Substitutions in a minibinder against a Campylobacter glycosyltransferase

The binder covered a largely hydrophobic surface of a Campylobacter family 2 glycosyltransferase, made up of β-strands, the loops around them and parts of the flanking helices. All structures and binding effects described here were computed, and none was measured.

Target sequence: MINKKVGIIIPVYNVELYLKECLESVINQTYKNFTALLINDGSSDNSLEIAKEYARKDERFIIISKENDGLSSARNVGIEFFEGKYHFKESESEEDLFKFCLNDKLNPYKIHFLYQNKNKLNEEKIDYLIFLDSDDFWKLDCLEQCVKRMEGVDVLWFGVKPFYDGIKEGD

Starting sequence of the 76-residue binder: MRVRFGFIINLEMKSEELIAELKKKIGLTEEEKEMFRKVEEMREAYKKGEAPLAEFVEALFEFIEMLNDRIERENQ

In silico complex, binder last:
């Protein structure tokens, strides 16, 4: 039974020149059971609007926009989101996207809004966590190959060339 | 485009085995072996509830970025 949910954290900061190729590689993955969480770290270019384009056309994409505080802060927000640490409430919609604001007493990462193409805030119960730099892209079968090899391991290392760790049986 | 390694984490963390074959198949430098030992320590700490997921993830990034940087230099 291989129906594991993959959570993908994609930090986004001033990458308008690269983001479309990155997100095309995600939306076209042969493994379909994922949630792609884009953390907009206070971009000043067209990055947020590009991210919203993908969220409008695919419910698997979720955007959290926050004040700029660097790559580690964006990664940590993504981690905390998938750990279920944030509580959101509905705000006004924007251009066919539902918009939510943080409903917690503390907001140390200065989260502004969450955007998604579904009206229901869901529990993002994920089985696997993976990161993708927004100026990079994956082969279309990347997630599929990873998921096939995740049974019985805590961390899988992968690359473009054959995997080298204890995945010798699945190379 | 250069070859780079990434990682994917199983959040259930029920395996007793970290995949040791990475060390054998990829010739790690002594510095990389030391940083991988830190990854192993942080994995155990996270599984025991002694460290948050974010700290384990940071250790993973420190290791993989060192490895990827060396691979990029060797392919020039």
């Amino acid at each position: 039974m291989i129906n594991k949910k993959v959570g993908i954290i994609i930090p986004v900061y001033n990458v308008e020149l690269y983001l479309k190729e990155c997100l095309e590689s995600v939306i076209n993955q042969t493994y379909k059971n994922f949630t792609a969480l884009l953390i907009n770290d206070g971009s000043s270019d067209n990055s947020l609007e590009i991210a919203k384009e993908y969220a409008r056309k695919d419910e698997r994409f979720i955007i959290i926009s926050k004040e700029n505080d660097g790559l580690s802060s964006a990664r940590n927000v993504g981690i905390e989101f998938f750990e279920g640490k944030y509580h959101f409430k509905e705000s006004e919609s924007e251009e066919d996207l539902f918009k939510f604001c943080l409903n917690d007493k503390l907001n140390p990462y200065k989260i502004h809004f969450l955007y998604q193409n579904k009206n229901k805030l869901n529990e993002e119960k994920i089985d696997y966590l993976i990161f993708l730099d927004s100026d990079d892209f994956w082969k279309l079968d990347c997630l599929e190959q990873c998921v096939k090899r995740m049974e019985g391991v805590d961390v899988l290392w992968f690359g473009v060339k054959p995997f080298y760790d204890g995945i010798k049986e699945g190379d | 485009m250069r070859v780079r390694f990434g990682f994917i984490i199983n959040l259930e963390m029920k395996s007793e085995e970290l995949i040791a074959e990475l060390k054998k198949k990829i010739g790690l430098t002594e510095e990389e072996k030391e940083m991988f030992r830190k990854v192993e320590e942080m994995r155990e700490a996270y599984k025991k509830g002694e460290a948050p997921l974010a700290e384990f993830v940071e250790a993973l990034f420190e290791f993989i970025e060192m490895l990827n940087d060396r691979i990029e230099r060797e392919n020039q």

The binder's single strand, residues 6 to 10, made backbone hydrogen bonds with target L129, D154, L156 and F158. Its helices lay against target W157, F131 and I79. Each trial altered the template, meaning the best design so far, and was compared with it. Every substituted residue belongs to the binder.

Trial 1 combined E12→K, Y46→W and A54→K. E12 sat near the like charge of target D127, Y46 had no lasting contact, and A54 grazed target N76 and I79. The result was a predicted loss. K12 packed against target D127, and K54 formed a salt bridge with target E80, but binder F5 left target F158. Apparently, better charge pairing alone was not enough.

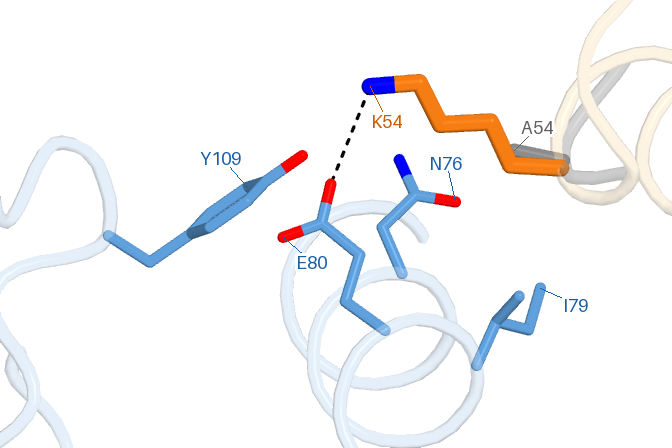
A54→K beside target N76, I79 and E80, with the old side chain gray, the new one orange and target residues blue. Dashes in these pictures mark polar contacts in a single prediction; only those that persist from model to model count as bonds in the text.

Trial 2 made L11→Q, S15→P and K47→Q. In the loop after the strand, L11 packed on target I126, D127 and L129, and S15 donated a backbone hydrogen bond to target D154, which also paired with binder K47. A large predicted loss followed, and the binder could not be placed reliably. Proline lacks the amide hydrogen for that bond, although the lost leucine or charge may also have mattered.

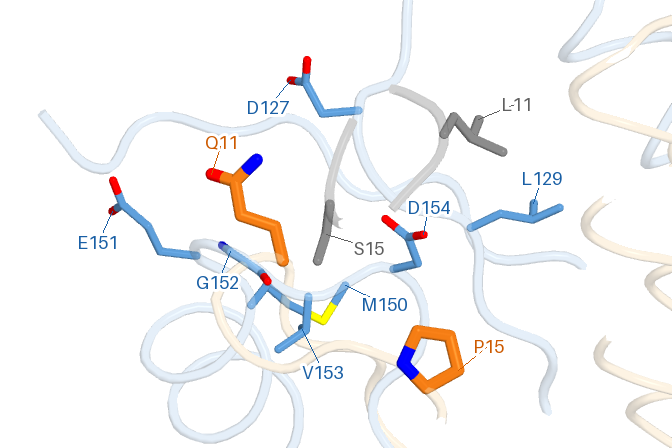
L11→Q and S15→P, overlaid on the template's pose near target D127, L129 and D154.

Trial 3 introduced I9→V, L22→M and K25→Q. I9 packed on target L129, L22 lay on target W157, and K25 brushed target D171. Predicted binding was essentially unchanged. V9 kept its backbone bond but lost the packing, while M22 still reached the tryptophan. These conservative changes seemed tolerable, but the template stayed.

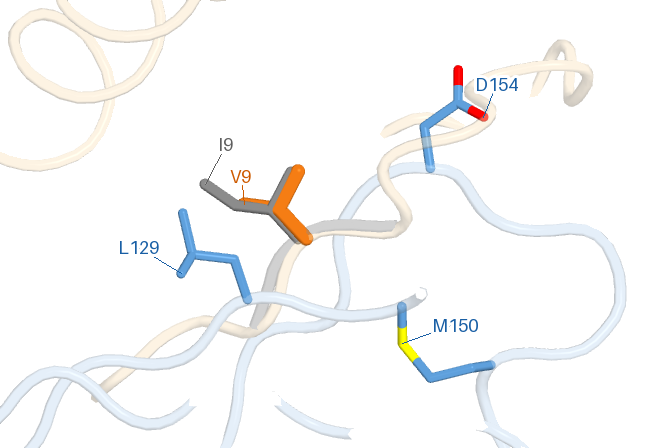
I9→V with target L129, M150 and D154.

Trial 4 tested R4→V, E21→D and L60→R. R4 formed salt bridges with target D133 and D136, E21 had no regular partner, and L60, in the third helix, packed on target V155 and W157. The predicted loss was large, with no dependable pose. Forcing arginine's charge into that hydrophobic contact is a plausible cause, though its effect was not isolated.

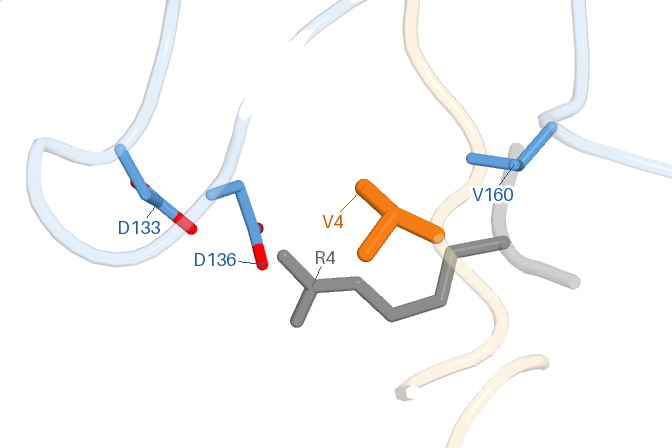
R4→V near target D133, D136 and V160.

Trial 5 brought I8→V, S15→E and V57→E. I8 filled a pocket of target Y128, I130, C146, M150, L156 and F158. S15 touched target G152, V153 and D154, and V57 packed on target I79 and F131. This too gave a large predicted loss. V8 no longer packed on target L156, E15 kept only its backbone bond, and E57 put a carboxylate against nonpolar side chains. An underfilled pocket and a poorly solvated charge could both have contributed.

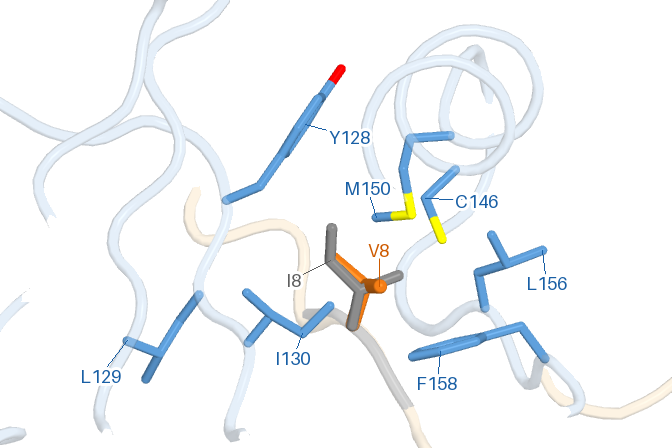
I8→V among target Y128, I130, C146, M150, L156 and F158.

Trial 6 shortened side chains with I26→V, V57→A and E65→D. I26 made no persistent contact, V57 rested on target I79 and F131, and E65 paired with target R75. There was no appreciable predicted change, and the template stood. A57 only skimmed its partners and D65 lost the salt bridge, suggesting that neither contact was essential.

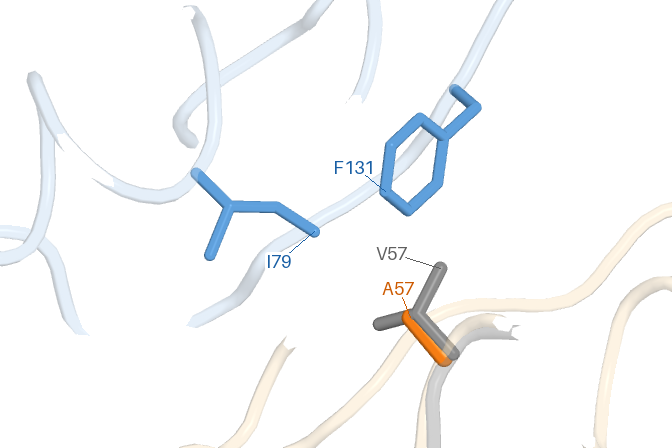
V57→A opposite target I79 and F131.

In trial 7 the substitutions were F5→I, I8→Y and K25→M. F5 lay on target F158 and G159, I8 occupied the pocket, and K25 lightly touched target D171. They produced a predicted loss. I5 made only slight contact, and Y8 reached target L143 but gave up packing on target Y128 and L156. The ring probably suited the pocket less well than a branched chain.

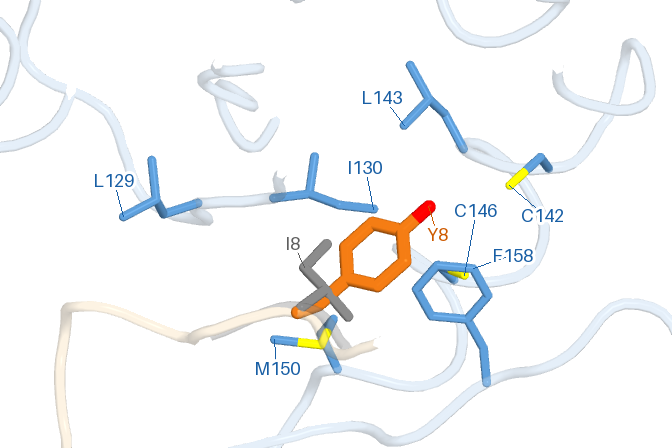
I8→Y among target I130, L143, C146, M150 and F158.

Trial 8 applied I8→T, K14→W and F63→Y. Besides the pocket residue, these replaced a lysine that grazed target D154 and a phenylalanine on target W157. The variant showed a large predicted loss. W14 packed on target D154 and Y63 stayed on the tryptophan, but T8 packed only on target Y128 and M150. A small polar side chain presumably left much of the pocket empty.

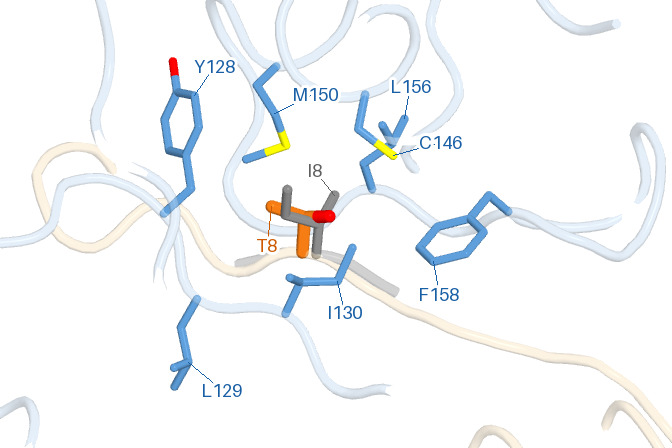
I8→T with target Y128, I130, M150, L156 and F158.

Trial 9 comprised F5→Y, G6→Q and E16→V. F5 packed on target F158 and G159, G6 offered only a backbone bond to target F158, and E16 had no stable contact. A predicted gain made this variant the template. Y5 preserved the packing and V16 found no partner. Q6 kept the backbone bond, packed on target F158 and V160, and hydrogen-bonded to target W138. Glutamine seems the likeliest contributor, since it filled vacant space and favors a strand more than glycine does, but it was not tested alone.

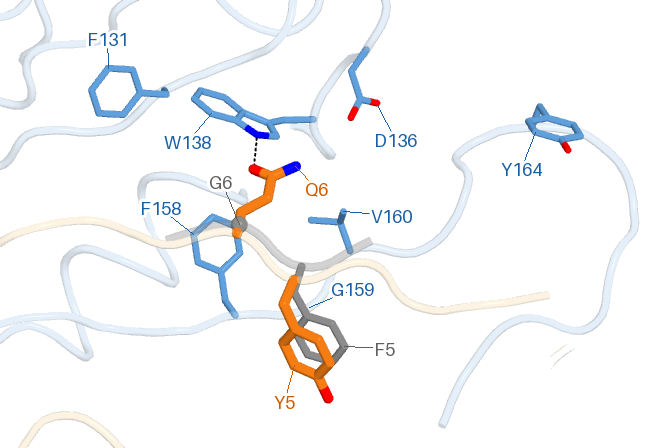
G6→Q and F5→Y near target W138, F158, G159 and V160.

Trial 10 made Q6→L, I8→W and F61→E. Q6 bonded to target W138, I8 sat in the pocket, and F61 packed on target R75 and F131. Together they caused a large predicted loss. L6 could not form the side-chain hydrogen bond, and W8, like tyrosine, lost packing on target Y128 and L156. E61 gained a salt bridge with target R75 but left target F131, probably a poor exchange.

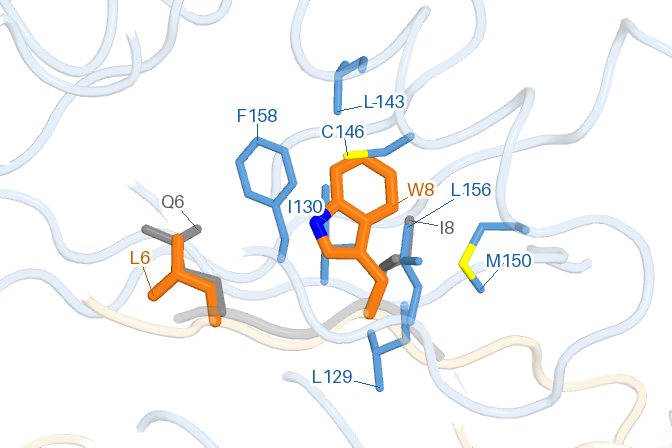
I8→W and Q6→L with target I130, L143, C146, M150 and F158.

Trial 11 joined I9→V to F36→K and F61→L. The original residues packed on target L129, on target W157, and on target R75 and F131, respectively. Again the predicted loss was large. V9 lost its packing, K36 and binder L22 no longer touched the tryptophan, and L61 fell short of target F131. Because V9 had been tolerated in trial 3, the missing aromatic rings are the stronger suspects.

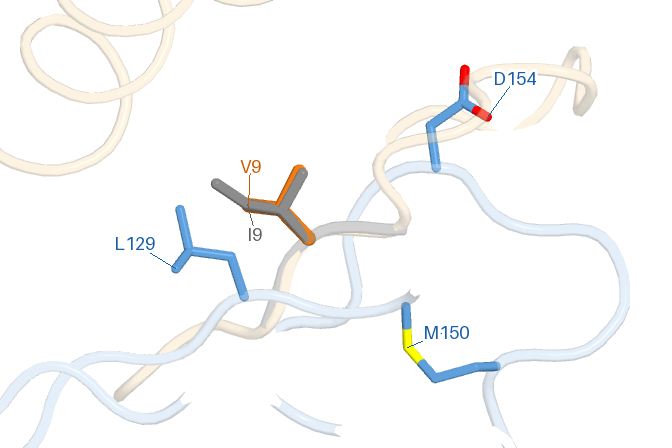
I9→V beside target L129, M150 and D154.

Trial 12 tested Q6→K, L11→A and M13→G. Q6 bonded to target W138, L11 covered target I126, D127 and L129, and M13 lay on target D154. The outcome was a large predicted loss. K6 traded its hydrogen bond for salt bridges with target D133 and D136, A11 retained only its backbone bond, and G13 made little contact. The new ion pairs apparently could not repay the lost packing and a more flexible loop.

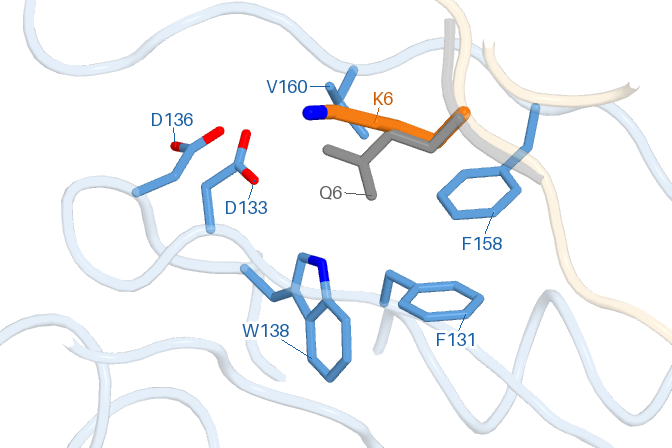
Q6→K near target D133, D136, W138 and F158.

Trial 13 introduced R4→P, F7→Q and F63→W. In this template R4 made a backbone bond with target V160, F7 packed on target F131 and W157, and F63 also touched that tryptophan. A large predicted loss left the binder's position uncertain. Proline may have disrupted the backbone bond, while a polar residue and a bulkier ring may have upset the aromatic cluster.

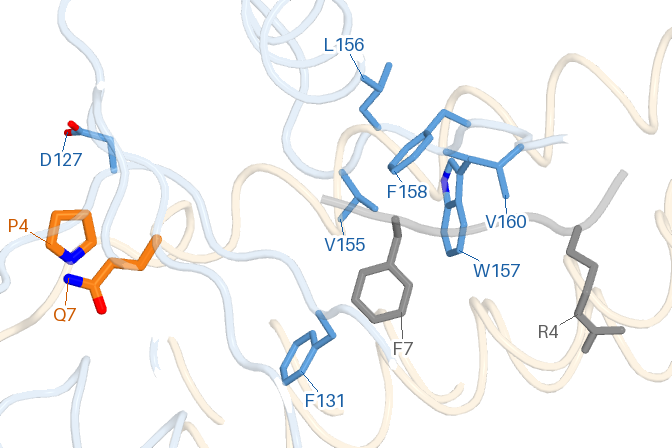
F7→Q and R4→P, overlaid on the template's pose near target F131, W157 and V160.

Trial 14 carried Y5→V, S15→Y and V16→N. Y5 packed on target F158 and G159, S15 lay along target G152 to D154, and V16 had no partner. Neither a predicted gain nor a loss was evident, so the template remained. V5 shifted to target W157, N16 grazed target D154, and Y15 packed on target G152 and V153 while keeping its backbone bond. Position 15 thus appeared to have room for a large neutral residue.

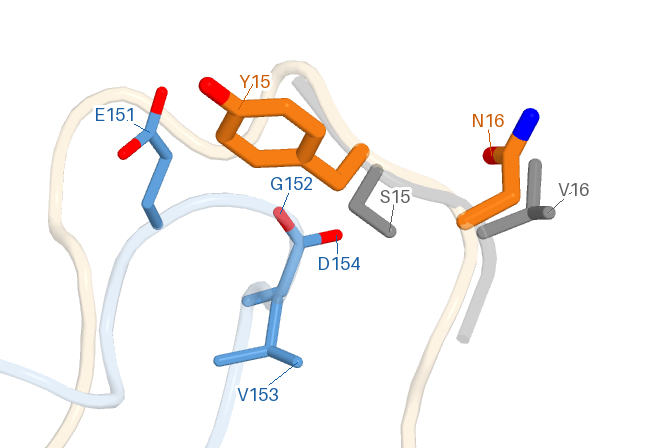
S15→Y and V16→N along target G152, V153 and D154.

Trial 15 made the loop substitutions R2→Y, R4→K and E17→L. R2 brushed target V160 to P162, R4 bonded to the backbone of target V160, and E17 lay at the edge of target D154. This gave a predicted gain, and the variant became the template. Y2 and K4 made little or no contact, while L17 replaced binder L18 on target V155. Exchanging an acid near an aspartate for a hydrophobic residue may have helped, but the contacts do not fully explain the result.

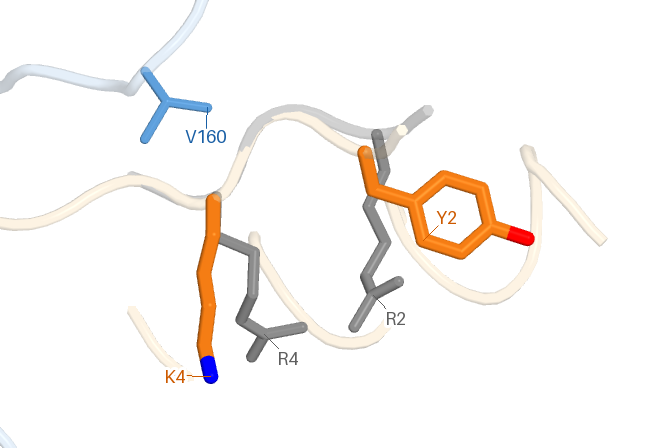
R4→K and R2→Y with target V160.

Trial 16 combined Y5→R, L53→K and F61→N. Y5 lay on target F158 and G159, L53 on target I79 and E83, and F61 on target R75 and F131. The predicted loss was large, and no trustworthy complex emerged. Each substitution put a charged or polar group at a packing site, which probably weakened separate parts of the interface at once.

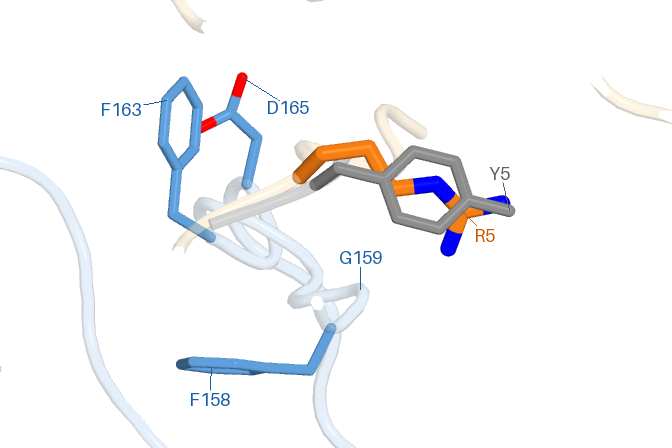
Y5→R near target F158 and G159.

Trial 17 tested I9→V, I26→L and A54→K. I9 packed on target L129, I26 had no steady partner, and A54 just reached target N76 and I79. A predicted loss resulted. V9 again lost its packing, L26 made no lasting contact, and K54 again paired with target E80. Both variants containing K54 fared worse, hinting that its salt bridge did not offset the cost of confining a lysine there.

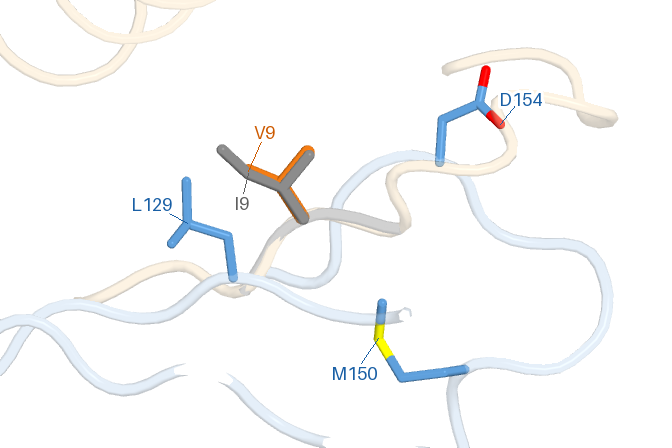
I9→V near target L129, M150 and D154.

The best design was therefore the template from trial 15, carrying R2→Y, R4→K, F5→Y, G6→Q, E16→V and E17→L. It showed a predicted gain over the start, and its interface was modelled with confidence.

Final binder sequence: MYVKYQFIINLEMKSVLLIAELKKKIGLTEEEKEMFRKVEEMREAYKKGEAPLAEFVEALFEFIEMLNDRIERENQ

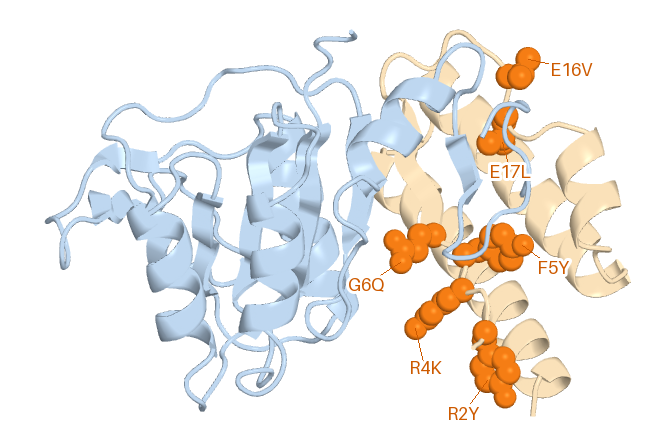
The final complex, with the target pale blue, the binder pale orange and the side chains that differ from the start as orange spheres.

Against this target, the predictions favor a paired strand supported by hydrophobic packing. They favor isoleucine at binder position 8, in the pocket around target I130, M150 and L156, since every smaller or aromatic replacement accompanied a predicted loss. They also favor phenylalanines at 7, 61 and 63 and leucine at 60 around target F131 and W157, and leucine at 11 on target L129. Glutamine at 6, reaching target W138, and leucine at 17, on target V155, each came with a predicted gain. Position 15 appears to need an amide hydrogen for target D154, while 9, 57 and 65 tolerated shorter side chains. The predictions disfavor prolines at backbone bonding sites, charges on hydrophobic patches, and salt bridges gained at the expense of packing. Because substitutions always came in groups, each preference remains an inference.